Antibody variants against a Sphingomonadaceae MPN domain-containing protein

The surface this antibody Fv covers, on an MPN domain-containing protein from Sphingomonadaceae, spans helices and neighbouring strands and loops. It mixes hydrophobic side chains with charged ones. All structures and outcomes here come from computer prediction, and none was measured.

Target: MAPVLTKSTVIRHVRDPEAALRLFNALVASPNEMVAFAYLDPERRLLGMRHTQAGRVDAADVPVRLVVTDALAFDAAMVVMAHTHPGGDPAPSEADRAVTRRLARALRSVEVRLVDHLVLVPGGGASSFRAIGLL

Starting antibody: VH: QVQLVQSGAEVKKPGASVKVSCKGSGYGKTPNLIHWVRQAPGQRLEWIGEIITKLDLIKYNQKFKGRVTLTVDISASTAYMELSSLRSEDTAVYYCARTPLTRRRRHNSEIWGQGTLVTVSS VL: DVVMTQSPLSLPVTPGEPASISCRSSQSLLNSNGNNFFNWYLQKPGQSPQLLIYGLSRRASGVPDRFSGSGSGTDFTLKISRVEAEDVGVYYCMQLGENTNTFGQGTKVEIK

Predicted starting complex, target first:
Amino acid sequence: MAPVLTKSTVIRHVRDPEAALRLFNALVASPNEMVAFAYLDPERRLLGMRHTQAGRVDAADVPVRLVVTDALAFDAAMVVMAHTHPGGDPAPSEADRAVTRRLARALRSVEVRLVDHLVLVPGGGASSFRAIGLL
Amino acid sequence: QVQLVQSGAEVKKPGASVKVSCKGSGYGKTPNLIHWVRQAPGQRLEWIGEIITKLDLIKYNQKFKGRVTLTVDISASTAYMELSSLRSEDTAVYYCARTPLTRRRRHNSEIWGQGTLVTVSS
Amino acid sequence: DVVMTQSPLSLPVTPGEPASISCRSSQSLLNSNGNNFFNWYLQKPGQSPQLLIYGLSRRASGVPDRFSGSGSGTDFTLKISRVEAEDVGVYYCMQLGENTNTFGQGTKVEIK
Repeated sequence: MAPVLTKSTVIRHVRDPEAALRLFNALVASPNEMVAFAYLDPERRLLGMRHTQAGRVDAADVPVRLVVTDALAFDAAMVVMAHTHPGGDPAPSEADRAVTRRLARALRSVEVRLVDHLVLVPGGGASSFRAIGLL
Repeated sequence: QVQLVQSGAEVKKPGASVKVSCKGSGYGKTPNLIHWVRQAPGQRLEWIGEIITKLDLIKYNQKFKGRVTLTVDISASTAYMELSSLRSEDTAVYYCARTPLTRRRRHNSEIWGQGTLVTVSS
Repeated sequence: DVVMTQSPLSLPVTPGEPASISCRSSQSLLNSNGNNFFNWYLQKPGQSPQLLIYGLSRRASGVPDRFSGSGSGTDFTLKISRVEAEDVGVYYCMQLGENTNTFGQGTKVEIK
């Protein structure tokens, strides 16, 4: 049985890639493609999160609008994004890359940094936009 | 600016449209979040929608889908809310609110307009 | 759509005493590390609304520290540690949704 996040595993800061992966781990339990965002202060303390299923948002501008308004609502300095590929291939698609560029630009215009975008797969695999040079 | 300045009260007939203005300052320099809320007499607050200036990101309450349009005139630093196909239940005070989106002004000091009464009656 | 239910709807208070207002959403948060996007507003008699609490628990500029927000899952609370006369008015919670933001019904706070 997969472990359930407990109070002893509560993440207060997201200062390294491993903390980010732990934060988003629950997303891979869904058979659907999931998208999530973590909102951080300047010291990388977790202010809040939002997640949704892919396909429930208009691909054109809803993720950007949602993330910008959330970041403003939390007075965030930074955002970390993650989404899942239930099929098991962690490679970002062209659509993933395009949305990430639009989001990073929009966040920068309101003085918020998109720190990373993680692609997670069942079984613990992941890729990082930052690590592969796409951010 | 301590308060946004909204246009004056309006009386409209059913089926008409109304365009409420909300004047601030400095919209050309940085993005601003402008949101609109209404309150019918004796009723709760009701969120109408929001626009982020310069990015043109707009979010509407589904209830008003197709009847409300939010716009901004950057050079005049004025936001507008237009509500069409008015009904008597649209009688309310309409408020605008603004949050500047720079770090120096992001003390989350959301400032509000004084409200605009729109009365829809036959 | 999320429905926000406040309780109580009317809250008579004595100055100097604490007060507590609850807000319940019809939908729960899906993860334990995140907070729901909740704001609290006060509308004083004859005035425009004003933001009190944003991001669940953060006080807006100029809001006294006697106001605090908390909550998780579907249950959220605004506390006033010591009510003052200027705290009268209607308090609204608001959930920031993916598509629509939704206010609660309001809680009228008034002096006994």

Antibody residues are marked HC (heavy chain) or LC (light chain) and numbered sequentially along each chain. Unmarked residues belong to the target. Each candidate is compared with the reference, the best design so far.

1. Q: What do HC N108H, LC F37P and LC G55Y do? A: Predicted binding is essentially unchanged, and the start remains the reference. LC Phe37 lies against Tyr39, Arg50, Asp70 and Phe74, whereas proline reaches only Ala73 and Phe74. LC Tyr55 may compensate by contacting Leu47 and Phe74 and hydrogen-bonding to the Leu47 backbone. HC position 108 makes no lasting contact.

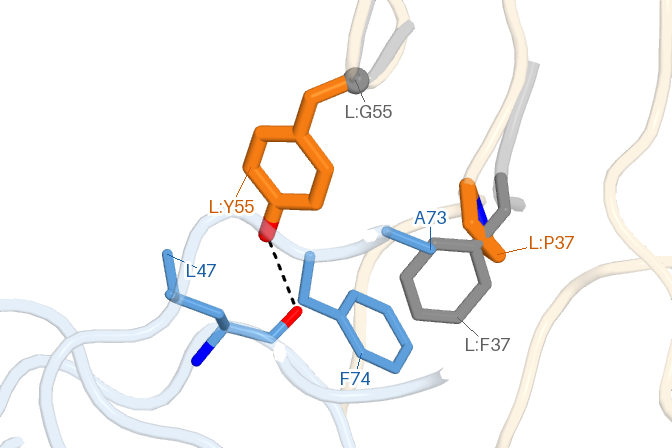
LC F37P and G55Y near Leu47, Ala73 and Phe74, with old side chains gray, new ones orange and target residues blue. Dashes in these pictures mark polar contacts in a single prediction; the text follows the consensus of the predictions, so the two can differ.

2. Q: How do HC T99P, LC S32N and LC N99D fare? A: Predicted affinity is higher, and all three are kept. In CDR-L3, LC Asp99 forms a salt bridge with Arg65, which asparagine only grazed, a plausible source of the gain. HC Pro99 brushes Leu72, and LC position 32 leaves Leu5. The pose also shifts, bringing HC Asn32 onto Leu72 and Val110, so credit cannot be assigned.

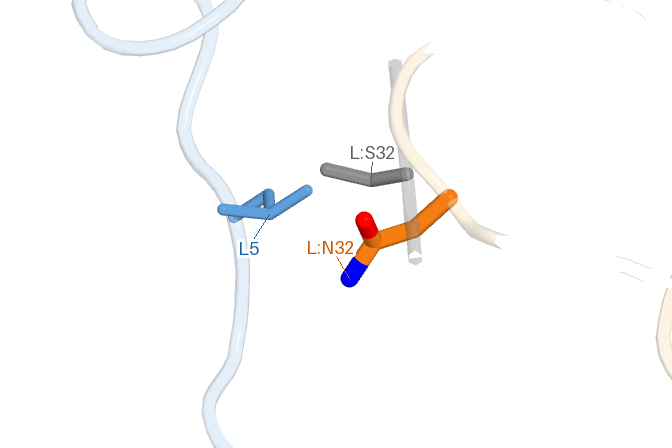
LC S32N beside Leu5.

3. Q: What follows from HC L101N, HC E110M and LC N31H? A: Predicted binding is improved, making this the reference. The substituted residues explain little: HC Asn101 touches Asp75 less than leucine did, HC Met110 has no stable contact, and LC position 31 still skims His51. The benefit may be indirect, as HC Thr102 gains a hydrogen bond to Asp75 and LC Arg58 one to the Phe74 backbone.

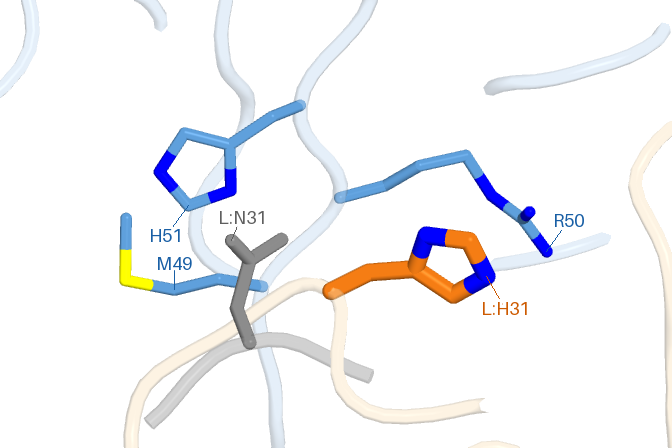
LC N31H with Met49, Arg50 and His51.

4. Q: What about HC N32V, HC N101H and LC F37E? A: A large predicted loss results, with no reliable pose. Glutamate would replace a well-packed ring with negative charge near Asp70, a likely penalty, although the HC Asn32 contacts with Leu72 and Val110 are also at stake.

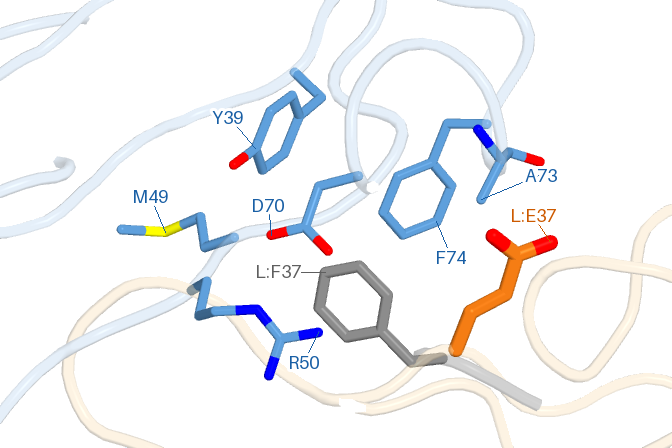
LC F37E overlaid on the earlier pose, near Tyr39, Arg50, Asp70 and Phe74.

5. Q: How do HC N101L, LC N32S and LC R58K compare? A: They score below the reference. The first two restore starting residues at lightly contacting positions. LC Lys58 hydrogen-bonds to the backbone of Leu47 instead of Phe74. Elsewhere, HC Thr102 loses a hydrogen bond to Asp75 and LC Asp99 its salt bridge, which may explain the drop.

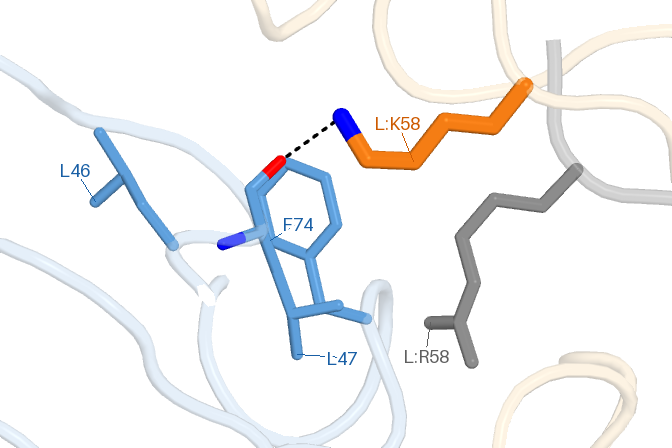
LC R58K with Leu46, Leu47 and Phe74.

6. Q: What happens with LC N33F, R58Y and L96D? A: Predicted affinity is much lower, and the antibody cannot be placed with confidence. In the reference, LC Asn33 nestles against Leu23, Leu46 and Met49, where phenylalanine may crowd. Tyrosine may forfeit the LC Arg58 bond to Phe74, while aspartate adds charge where the LC Leu96 backbone bonds to Arg50.

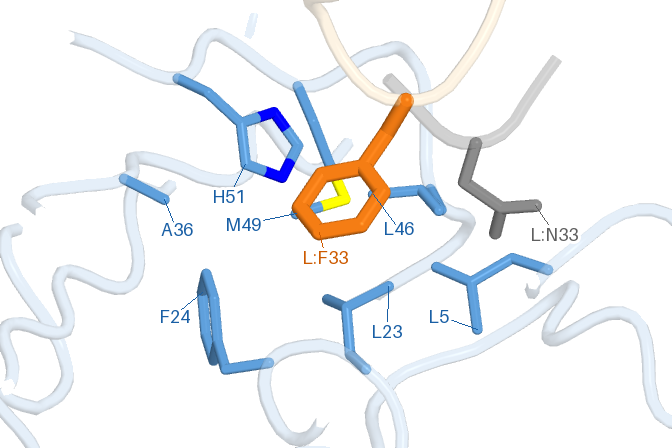
LC N33F overlaid on the earlier pose, near Leu23, Leu46 and Met49.

7. Q: And HC K54S with LC N33S and LC Y54A? A: Predicted binding is sharply reduced, leaving the pose uncertain. HC Lys54 only grazed Ser109, so the likelier cost is shrinking LC Asn33 and removing the framework ring of LC Tyr54 from Phe74.

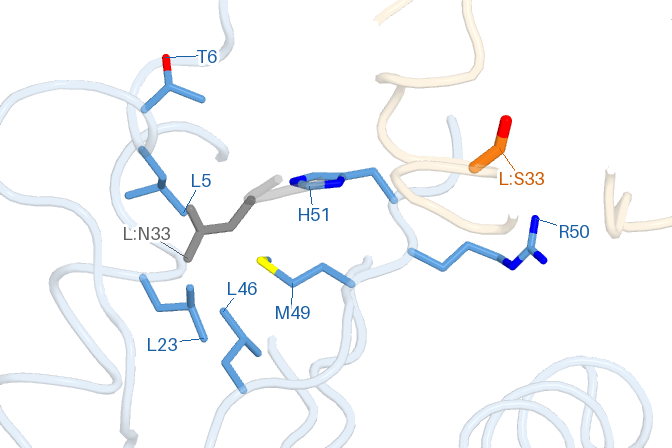
LC N33S overlaid on the earlier pose, near Leu23, Leu46 and Met49.

8. Q: Where do HC E50Y, LC N32K and LC N35Q land? A: Far below the reference by the score. HC Tyr50 gains a hydrogen bond to Arg65 and rests on Thr69, while both new LC residues make only glancing contact. However, HC Thr102 loses its hold on Asp75, which may outweigh those additions.

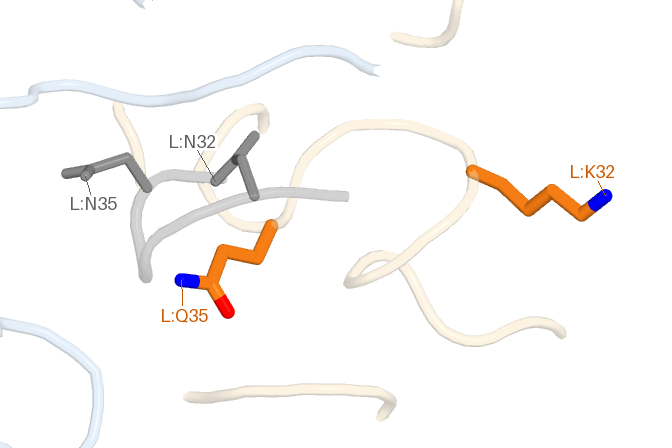
LC N32K and N35Q, with the old binder overlaid on the new pose.

9. Q: What comes of HC N32I, HC T102H and LC N32Y? A: The predicted loss is large. LC Tyr32 spreads over Ala26, Leu27, Met49 and His51, but HC Ile32 leaves Leu72 and Val110, and HC His102 lacks threonine's backbone hydrogen bond to Asp75. Extra light-chain packing apparently cannot offset the heavy-chain losses.

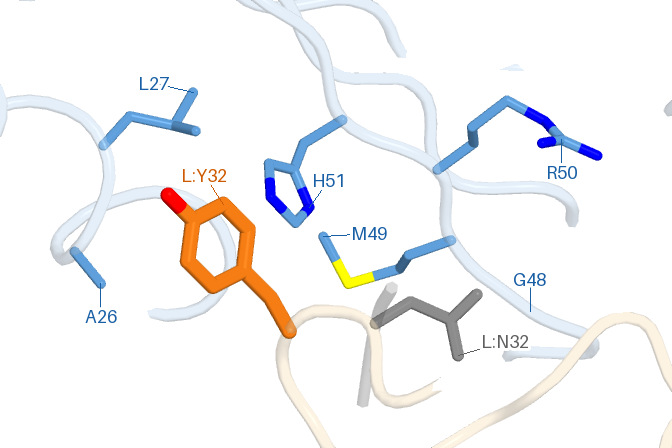
LC N32Y with Ala26, Leu27, Met49 and His51.

10. Q: How do HC L55R, HC I58L and LC F37Y perform? A: The candidate is far inferior by the score and has no dependable pose. Arginine puts charge where HC Leu55 met hydrophobic Val68 and Ala106, and tyrosine adds a hydroxyl to a closely surrounded ring. Either could hurt, whereas HC Ile58 only brushed Arg65.

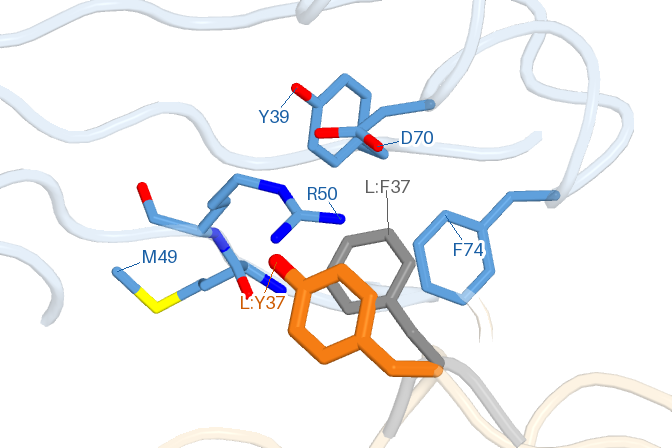
LC F37Y overlaid on the earlier pose, near Tyr39, Asp70 and Phe74.

11. Q: What is the effect of HC R103L, HC R104K and LC N32M? A: Predicted affinity is far lower. Both CDR-H3 positions disengage, losing the salt bridges from HC Arg103 to Asp75 and HC Arg104 to Glu111. Lysine keeps the charge, so arginine's reach or shape may matter. New LC Met32 packing against Phe24, Leu27, Met49 and His51 does not rescue the candidate.

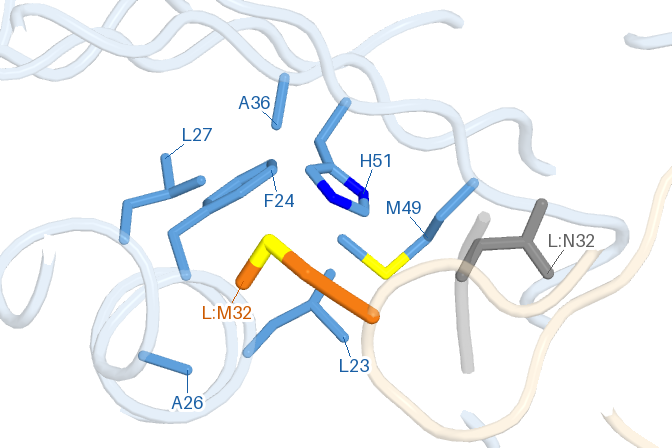
LC N32M with Phe24, Leu27, Met49 and His51.

12. Q: What if HC N101L and LC N32S accompany LC F37Y? A: Predicted binding is greatly reduced, with no trustworthy pose. Candidate 5 shares the first two substitutions and retains a pose, which suggests that the added hydroxyl fits poorly among Tyr39, Met49, Arg50, Asp70 and Phe74.

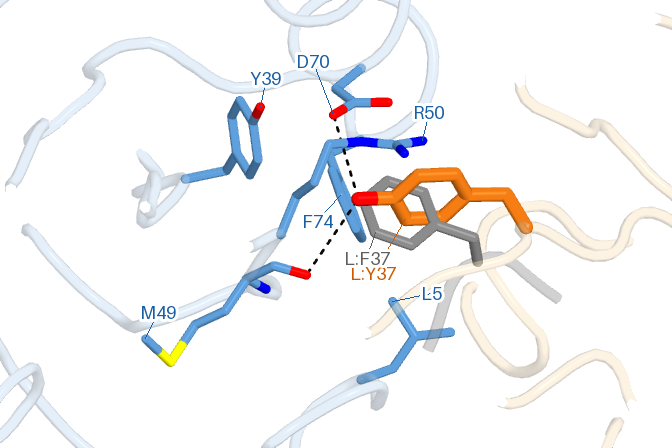
LC F37Y with Tyr39, Met49, Arg50, Asp70 and Phe74.

13. Q: How about LC N32S, R58K and L96E? A: They score far below the reference, and placement is uncertain. The first two also appear in candidate 5, casting suspicion on LC Glu96. Leucine bonds to Arg50 through its backbone, so an acidic side chain need not find that positive charge.

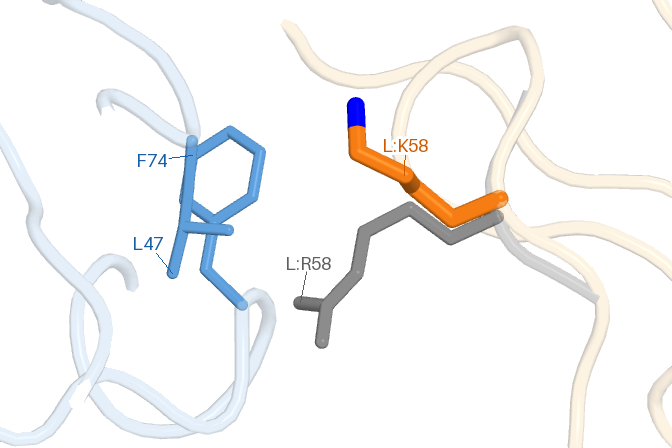
LC R58K overlaid on the earlier pose, near Leu47 and Phe74.

14. Q: What do HC L33F, HC T102Y and LC N32Y bring? A: A predicted loss. HC Phe33 adds contact with Thr69, and LC Tyr32 bonds to the Leu23 and Ala26 backbones. Yet HC Tyr102 keeps only the backbone hydrogen bond to Asp75, and HC Arg103 loses its bond to that residue's backbone, again suggesting a sensitive site.

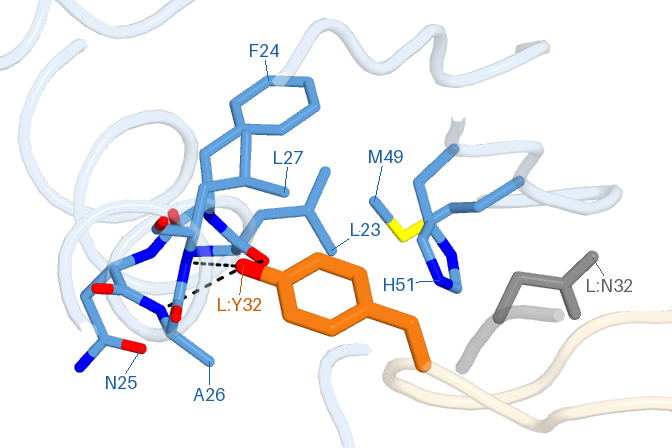
LC N32Y with Leu23, Phe24, Ala26, Met49 and His51.

15. Q: How do HC R103N, HC R104Y and LC R58L rank? A: They are far inferior by the score. HC Asn103 scarcely reaches Asp75, HC Tyr104 trades the Glu111 salt bridge for contact with Pro42, Asp75 and Ala77, and LC Leu58 cannot hydrogen-bond to Phe74. Neutral replacements seem poorly matched to these acids and backbone oxygens.

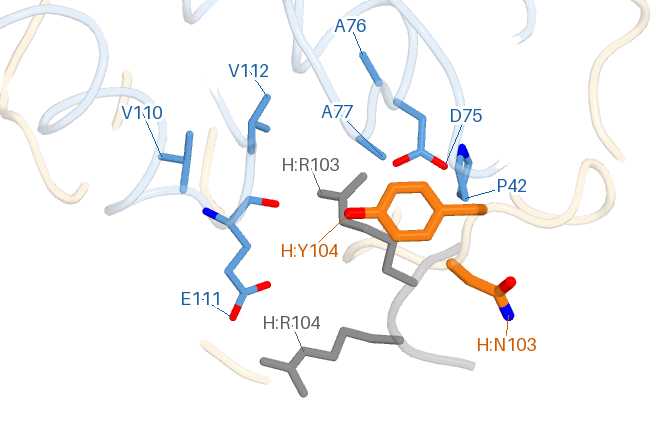
HC R103N and R104Y with Pro42, Asp75, Ala77 and Glu111.

16. Q: What results from HC E50L, LC N32M and LC Y54N? A: Predicted affinity is much lower. HC Leu50 settles against Thr69 and LC Met32 again adds packing, but LC Asn54 exchanges ring contact with Phe74 for a bond to the Ala73 backbone. LC Arg58 also loses its bond to Phe74, so a looser grip there may be responsible.

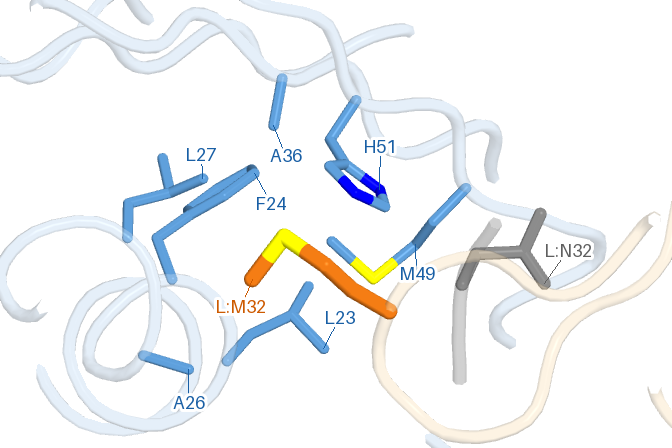
LC N32M beside Phe24, Leu27, Met49 and His51.

The best design overall is candidate 3, carrying HC T99P, L101N and E110M with LC N31H, S32N and N99D. It scores far above the start, and its interface is predicted with moderate confidence.

Final antibody: VH: QVQLVQSGAEVKKPGASVKVSCKGSGYGKTPNLIHWVRQAPGQRLEWIGEIITKLDLIKYNQKFKGRVTLTVDISASTAYMELSSLRSEDTAVYYCARPPNTRRRRHNSMIWGQGTLVTVSS VL: DVVMTQSPLSLPVTPGEPASISCRSSQSLLHNNGNNFFNWYLQKPGQSPQLLIYGLSRRASGVPDRFSGSGSGTDFTLKISRVEAEDVGVYYCMQLGEDTNTFGQGTKVEIK

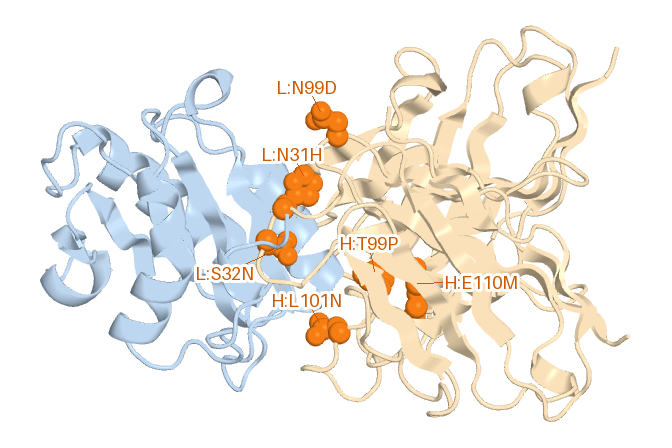
The final complex, with the target pale blue, the binder pale orange and side chains that differ from the start as orange spheres.

Because substitutions come in groups, the preferences at single positions are inferences. The predictions favor complementary polar groups: threonine at HC 102 and arginine at HC 103 for Asp75, arginine at HC 104 for Glu111, and aspartate at LC 99 for Arg65. Around Phe74 they favor the rings of LC Phe37 and LC Tyr54, with LC Arg58 bonding to the backbone. Hydrophobic HC Leu55 and compact asparagines at HC 32 and LC 33 supply further packing.

They disfavor acids at LC 37 or LC 96, tyrosine at LC 37, and bulky additions at LC 32 or HC 102 in designs that give up contacts with Phe74 or Asp75.